Designing a nanobody against an ArnR1-like winged helix domain

The target is an ArnR1-like winged helix-turn-helix domain-containing protein from an unclassified Candidatus Bathyarchaeota archaeon, and the sequence used here may be just one domain of it.

Target sequence: MREDIPISERVLQTLHNLCATAPDLARRSEELARFLQLDMAEVERILEEYGCEGYVECYTNAEGGKRFYLTGKGIIKVCALFT

The site centres on two helical stretches of the target, one carrying Gln13, His16 and Asn17, the other Gly72, Ile75, Ile76, Val78 and Cys79. Loop residues, including Phe82 and Thr83, border them. The binder is a 118-residue nanobody with three binding loops, CDR1 to CDR3, numbered sequentially rather than by an antibody scheme.

Starting design: QVQLVESGGGLVQAGGSLRLSCAASGSTSGIDVLGWYRQAPGKERELVAAIIVANGELYYADSVKGRFTISRDNAKNTVYLQMNSLKPEDTAVYYCAAFDLALYRAYWGQGTQVTVSS

This is the structural model for those sequences.
Amino acid sequence: MREDIPISERVLQTLHNLCATAPDLARRSEELARFLQLDMAEVERILEEYGCEGYVECYTNAEGGKRFYLTGKGIIKVCALFT
Amino acid sequence: QVQLVESGGGLVQAGGSLRLSCAASGSTSGIDVLGWYRQAPGKERELVAAIIVANGELYYADSVKGRFTISRDNAKNTVYLQMNSLKPEDTAVYYCAAFDLALYRAYWGQGTQVTVSS
């Protein structure tokens, strides 16, 4: 995993690496923040911005927790890291 | 390891059509995304169209929506790009790409030139 890419792109990469690519595999923002060792407020801001662009979707499970996963468009965005 | 070979490029008049083919050989297990990219002189390589392998979802650049169609023939291990209503601004080298995101690897073909004249 490349450590020199922008933090916002590392969030997308981390969702992919954690297999967060479907509603039932979605991950919480606090989990992502712990994994990346980043401020949770910054992670949530990044997730919200990507949500507006259609790269990430929010899913609320039966326990009421908010979780996030990559859309297909988001998966394509991660491909840009290889070009 | 995947090897990709493009074909079908050429010279065509504006308004015309071309069909690009990308033959894949080698192991395609683990490929997450198959797609077409293009690069015009002096510009960066850009996405044209892609298929998400797991679910078959299709994605297109805004500039080609309604004119280009990506498709896949699993039996022949081939990806196609049908290009209709071609414009001079579609002139570029078109590259087939396959992505293994778990291994952080991209596989690229050699490229095929598409030139659209008025």

All the structures and binding effects described here are computed predictions, not measurements. A script chooses the mutations, and each candidate is made from, and compared with, the best design so far. Mutations always refer to the binder.

1. Problem: What does Y59F do in CDR2? Solution: It is predicted to be advantageous, and becomes the best design so far. The binder's Tyr59 lies against target Gly72, Lys73 and Ile76, with a hydrogen bond to the Lys73 backbone. Phenylalanine loses that bond but keeps the packing, which suggests that the ring matters more than the hydroxyl on this largely nonpolar patch.

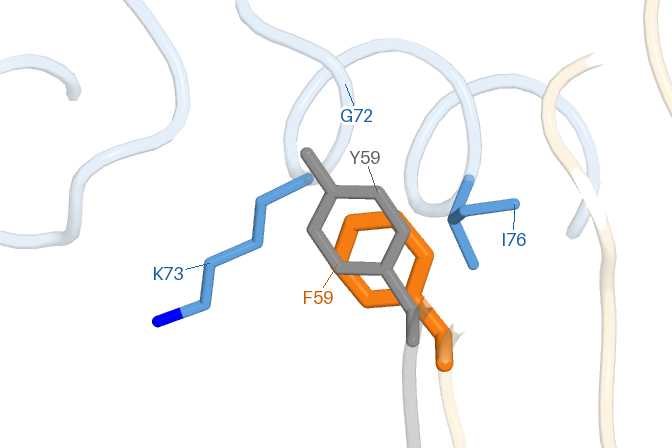
Y59F beside target Gly72, Lys73 and Ile76, with the old side chain in gray, the new one in orange and target residues in blue. Dashes in these pictures mark polar contacts in a single prediction; the discussion ignores those that don't recur across predictions.

2. Problem: How does F99I+L101Q fare in CDR3? Solution: The pair is predicted to be severely damaging. Beforehand, the binder's Phe99 and Leu101 both cover target Cys79 and Phe82, and Leu101 also reaches His16 and Val78. Afterwards, no reliable binding pose emerges. A polar glutamine may suit that greasy surface poorly, but the two mutations cannot be judged separately here.

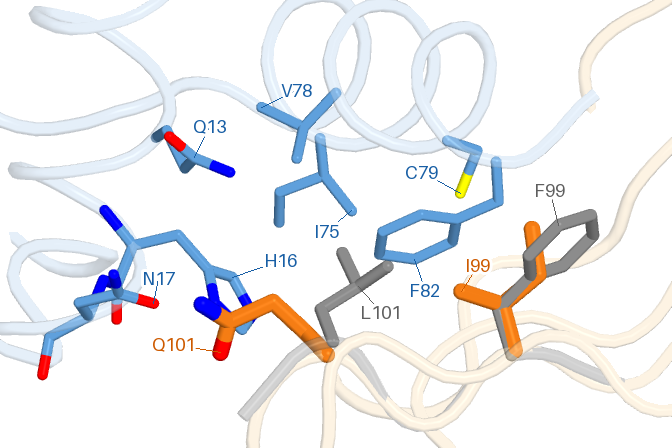
F99I+L101Q, overlaid on the earlier pose, near target His16, Val78, Cys79 and Phe82.

3. Problem: What comes of D100I+Y104D, also in CDR3? Solution: The prediction is that it is damaging. The binder's Asp100 only grazes target Phe82, whereas Tyr104 rests on Gln13 and Phe82. The candidate cannot be placed with confidence. Trading a broad ring for a short, charged side chain plausibly costs packing, though Ile100 may contribute too.

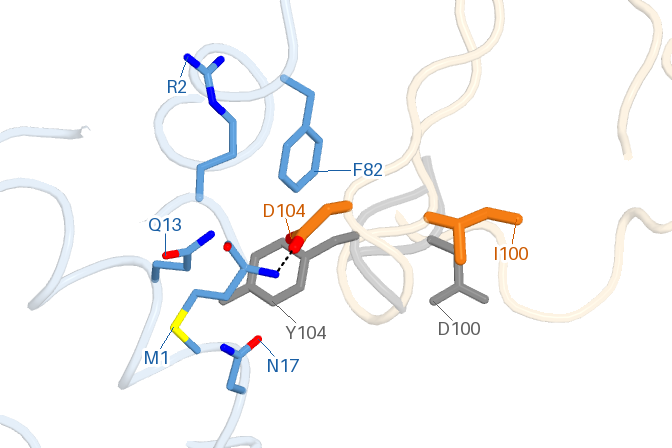
D100I+Y104D near target Gln13, Asn17 and Phe82.

4. Problem: What happens with L101A+R105L in the same loop? Solution: A strongly damaging effect is predicted, and the pose becomes uncertain. The binder's Arg105 hardly meets target Phe82, so suspicion falls mainly on position 101. Alanine is probably too short to span His16, Val78, Cys79 and Phe82 as leucine does.

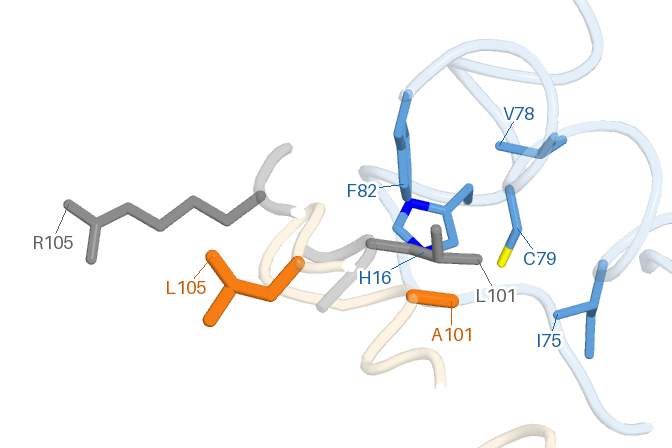
L101A+R105L near target His16, Val78, Cys79 and Phe82.

5. Problem: What does R105V do on its own? Solution: It is predicted to be tolerated, with no clear gain, and is not carried forward. Valine brushes target Phe82 as lightly as arginine does. Neither length nor positive charge seems important at this peripheral position.

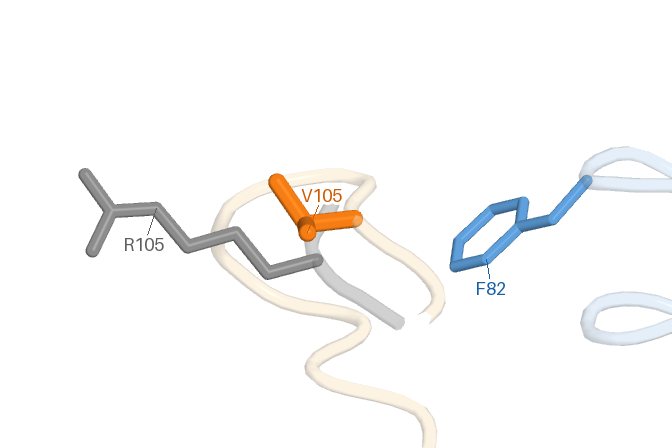
R105V beside target Phe82.

6. Problem: How does A54R in CDR2 compare? Solution: This mutation is predicted to be tolerated, leaving the best design so far unchanged. The binder's Ala54 has no consistent target contact, while the longer arginine just reaches Thr21 and Ala22. Elsewhere, binder Tyr104 picks up target Met1. These additions at the rim appear too slight to matter.

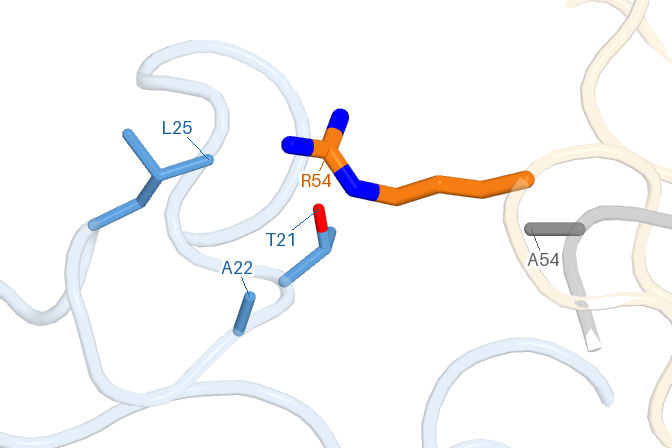
A54R near target Thr21, Ala22 and Leu25.

7. Problem: What follows from A50V+L101Y, spanning CDR2 and CDR3? Solution: Together they are predicted to be very damaging. The binder's Ala50 makes only glancing contact with target Ile76, while Leu101 sits among His16, Val78, Cys79 and Phe82. Both replacements add bulk, and no dependable pose results. Crowding at either position could be responsible.

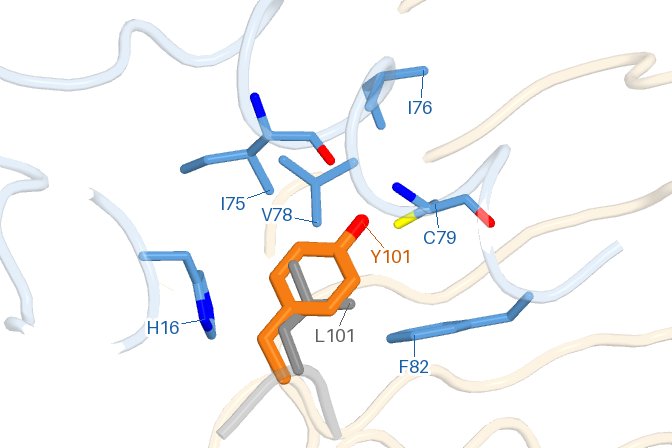
L101Y, overlaid on the earlier pose, near target His16, Val78, Cys79 and Phe82.

8. Problem: How does CDR3 respond to D100T+L101P? Solution: The change is predicted to be highly damaging, and the binder's placement is unresolved. Asp100 has little contact to lose, but proline removes leucine's reach toward target His16 and Val78. It also restricts the backbone, so it may reshape the loop.

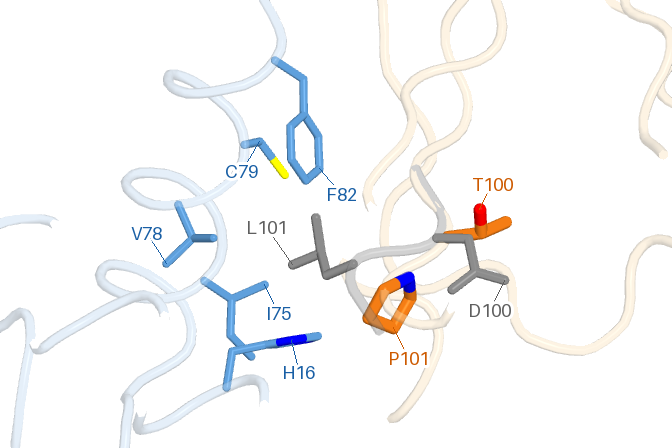
D100T+L101P, overlaid on the earlier pose, near target His16, Val78, Cys79 and Phe82.

9. Problem: What about L101M alone? Solution: It is predicted to be damaging. Methionine is hydrophobic and close to leucine in size, yet the packing against target His16, Val78, Cys79 and Phe82 gives way to an uncertain pose. Since nothing else changes, this points to a need for leucine's particular branched shape.

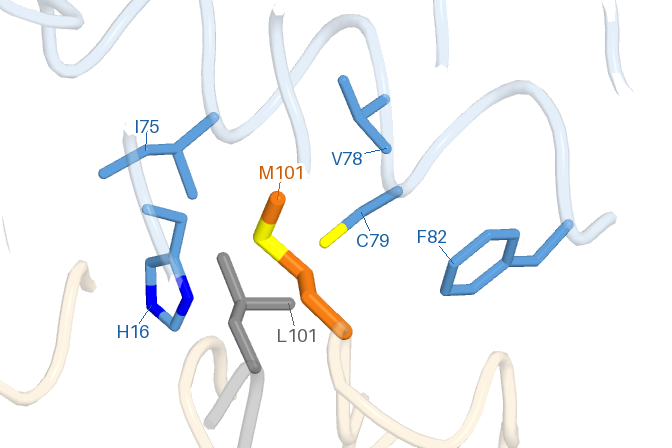
L101M near target His16, Val78, Cys79 and Phe82.

10. Problem: Where does F99I+Y104L in CDR3 lead? Solution: The pair is predicted to be strongly advantageous, and becomes the best design so far. The binder's Ile99 keeps phenylalanine's contacts with target Cys79 and Phe82, while position 104 shifts from Gln13 and Phe82 to Ile5 and Gln13. The framework gains contacts too: Tyr37 meets target Phe82 and hydrogen-bonds to the Cys79 backbone, and Arg45 bonds to the Thr83 backbone. Meanwhile, binder Val33 leaves Ile76, and Phe59 leaves Gly72 and Lys73. Smaller side chains may let the nanobody settle differently, though neither mutation can take sole credit. In hindsight, L101Q looks the likelier liability in candidate 2.

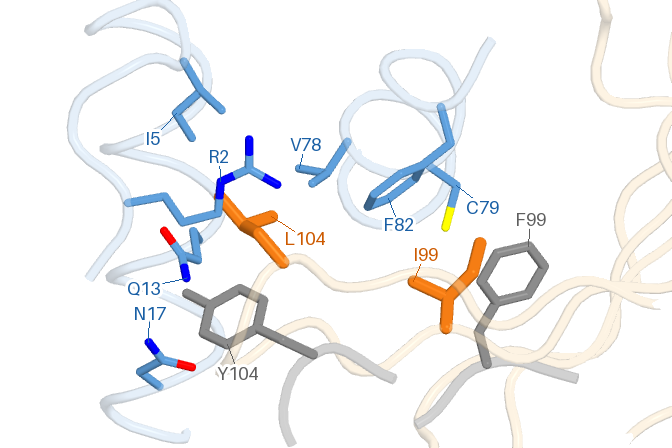
F99I+Y104L near target Ile5, Gln13, Cys79 and Phe82.

11. Problem: What is the effect of A50V+E57H in CDR2? Solution: The predicted effect is severely damaging, with no trustworthy pose. The binder's Ala50 and Glu57 only skim target Ile76 and Gly72, respectively. Such faint contacts do not explain so large a loss.

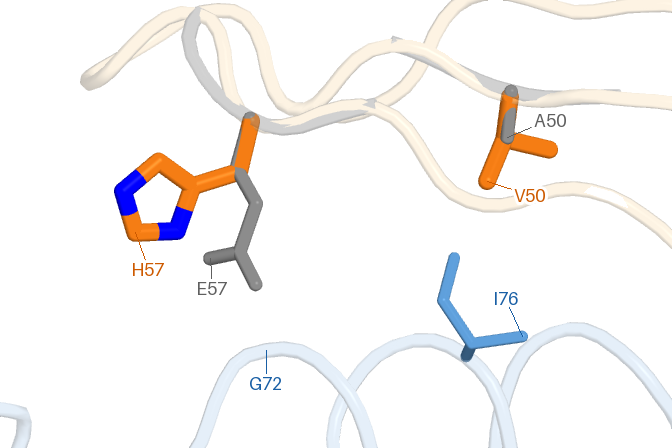
A50V+E57H, overlaid on the earlier pose, near target Gly72 and Ile76.

12. Problem: How does F59I+L104R, across CDR2 and CDR3, perform? Solution: It is predicted to be very damaging. Before the change, the binder's Phe59 leans on target Ile76, and Leu104 on Ile5 and Gln13. After it, the arrangement is unclear. Losing the ring could matter, as could placing a charge against nonpolar Ile5.

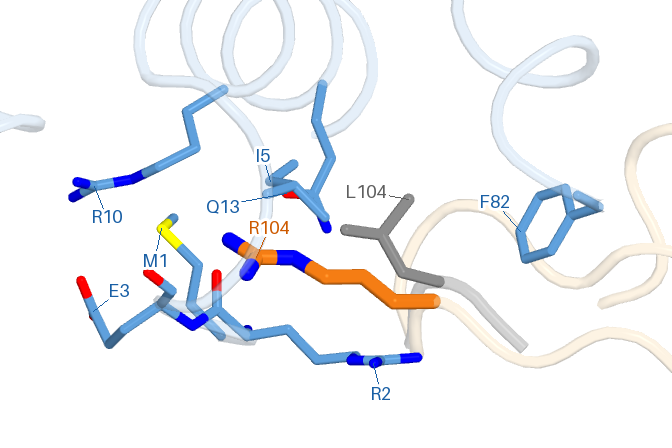
L104R, overlaid on the earlier pose, near target Arg2, Ile5, Arg10 and Gln13.

13. Problem: And A50V+L104R? Solution: This combination is also predicted to be highly damaging, and yields no convincing pose. Arginine again replaces the leucine facing target Ile5 and Gln13, where nearby Arg2 and Arg10 might repel it. However, A50V, at the edge of target Ile76, has also appeared only in losing candidates, so the blame stays unassigned.

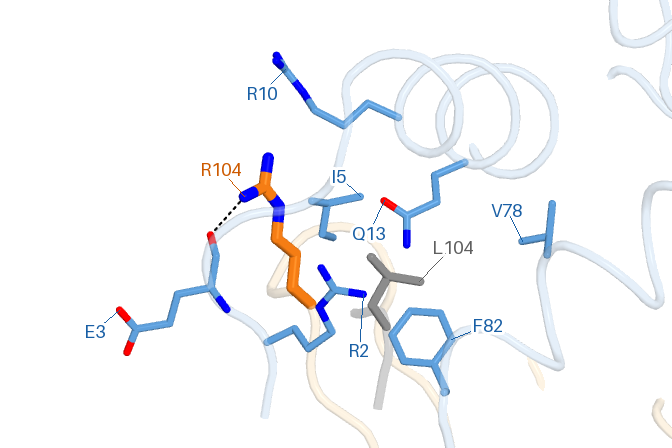
L104R near target Arg2, Ile5, Arg10 and Gln13.

14. Problem: What does A54R+A106V do in CDR2 and CDR3? Solution: It is predicted to be advantageous, and is kept as the best design so far. The binder's Arg54 now rests on target Thr21, where alanine has no lasting contact. Val106 retains alanine's contact with Phe82 and offers it more nonpolar surface. Binder Asp32 loses a hydrogen bond to target His16. A54R alone makes little difference in candidate 6, but that is a different background, so either mutation or both could supply the gain.

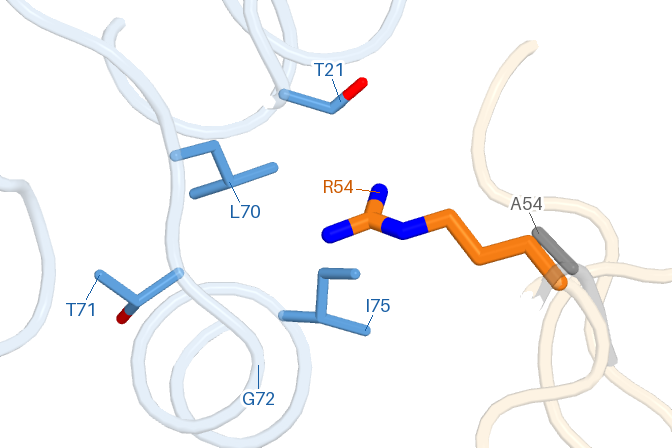
A54R near target Thr21, Leu70 and Ile75.

15. Problem: How does R54K+L101G fare in those two loops? Solution: A severely damaging result is predicted, with the pose left in doubt. The binder's Leu101 by now contacts target His16, Ile75 and Val78, and its backbone hydrogen-bonds to Gln13. Glycine removes the side chain and may loosen the loop. That seems a likelier cause than lysine, which preserves the positive charge beside target Thr21.

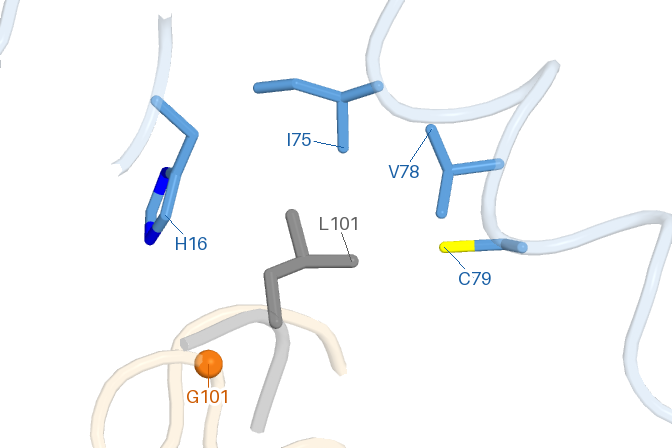
L101G, overlaid on the earlier pose, near target His16, Ile75, Val78 and Cys79.

16. Problem: What comes of V33E+R54E in CDR1 and CDR2? Solution: The pair is predicted to be strongly damaging. The binder's Val33 sits against target Cys79, and Arg54 against Thr21. With glutamates there, no secure pose is found. Burying a charge beside Cys79 is probably costly, although the charge reversal at position 54 may also count.

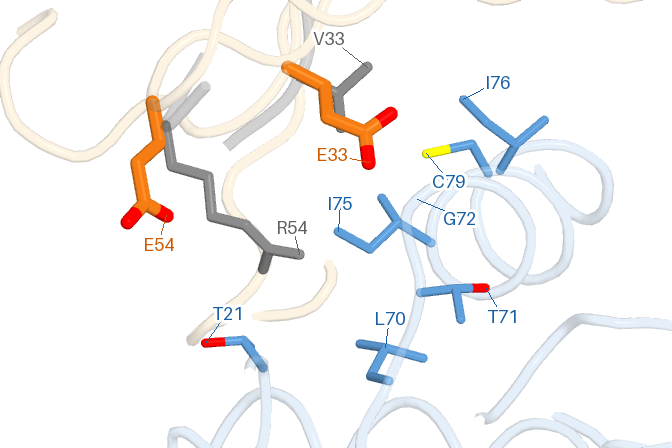
V33E+R54E, overlaid on the earlier pose, near target Thr21, Ile76 and Cys79.

17. Problem: What happens with D32V+L101I in CDR1 and CDR3? Solution: It is predicted to be very damaging, and the binder's position becomes uncertain. Its Asp32 and Leu101 both meet target His16. Valine removes a polar partner for that histidine, while isoleucine branches closer to the backbone than leucine and may fit Ile75 and Val78 less well. Either could explain the loss.

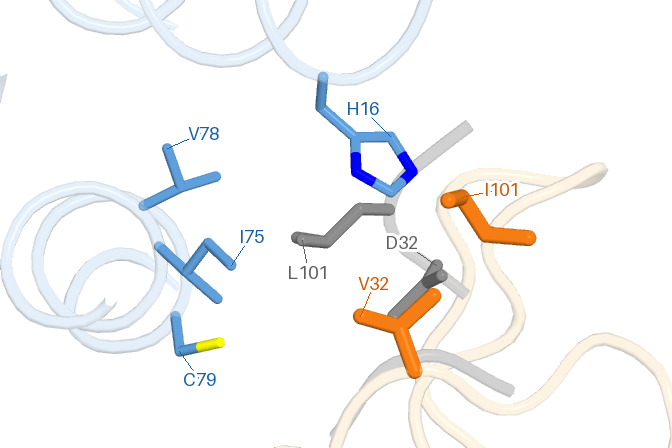
D32V+L101I, overlaid on the earlier pose, near target His16, Ile75 and Val78.

The best design overall is candidate 14, which carries A54R+Y59F+F99I+Y104L+A106V. Its predicted binding is far better than that of the starting design, though confidence in the modelled interface is only moderate.

Final design: QVQLVESGGGLVQAGGSLRLSCAASGSTSGIDVLGWYRQAPGKERELVAAIIVRNGELFYADSVKGRFTISRDNAKNTVYLQMNSLKPEDTAVYYCAAIDLALLRVYWGQGTQVTVSS

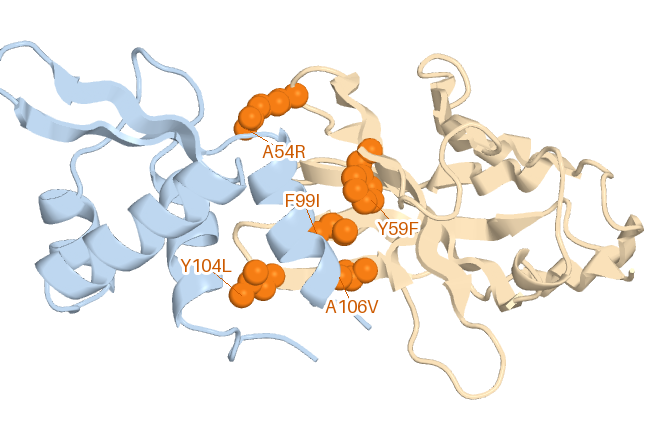
The final complex, with the target in pale blue, the binder in pale orange and the side chains that differ from the start as orange spheres.

So what does this target want? The predictions favor close nonpolar packing, supported by hydrogen bonds involving the backbone. Leucine at binder position 101 is the clearest preference: it fits against target His16, Ile75 and Val78, and every candidate replacing it fares worse, although only methionine is tested alone. Binder Ile99, Leu104 and Val106 gather aliphatic side chains around target Phe82, with Leu104 also reaching Ile5. The framework adds Trp108 against Phe82, while Tyr37 and Arg45 bond to the target backbone at Cys79 and Thr83.

On the other side of the interface, the predictions favor phenylalanine over tyrosine at binder position 59, against target Ile76. The best design also keeps Ile52 on target Gly72 and Ile75, Val33 on Cys79 and Asp32 beside His16, and places Arg54 at Thr21. Position 105 appears permissive. Beyond replacing Leu101, the changes to avoid are charges at binder positions 33 and 104 and valine at 50, with the caution that each is seen only alongside another mutation.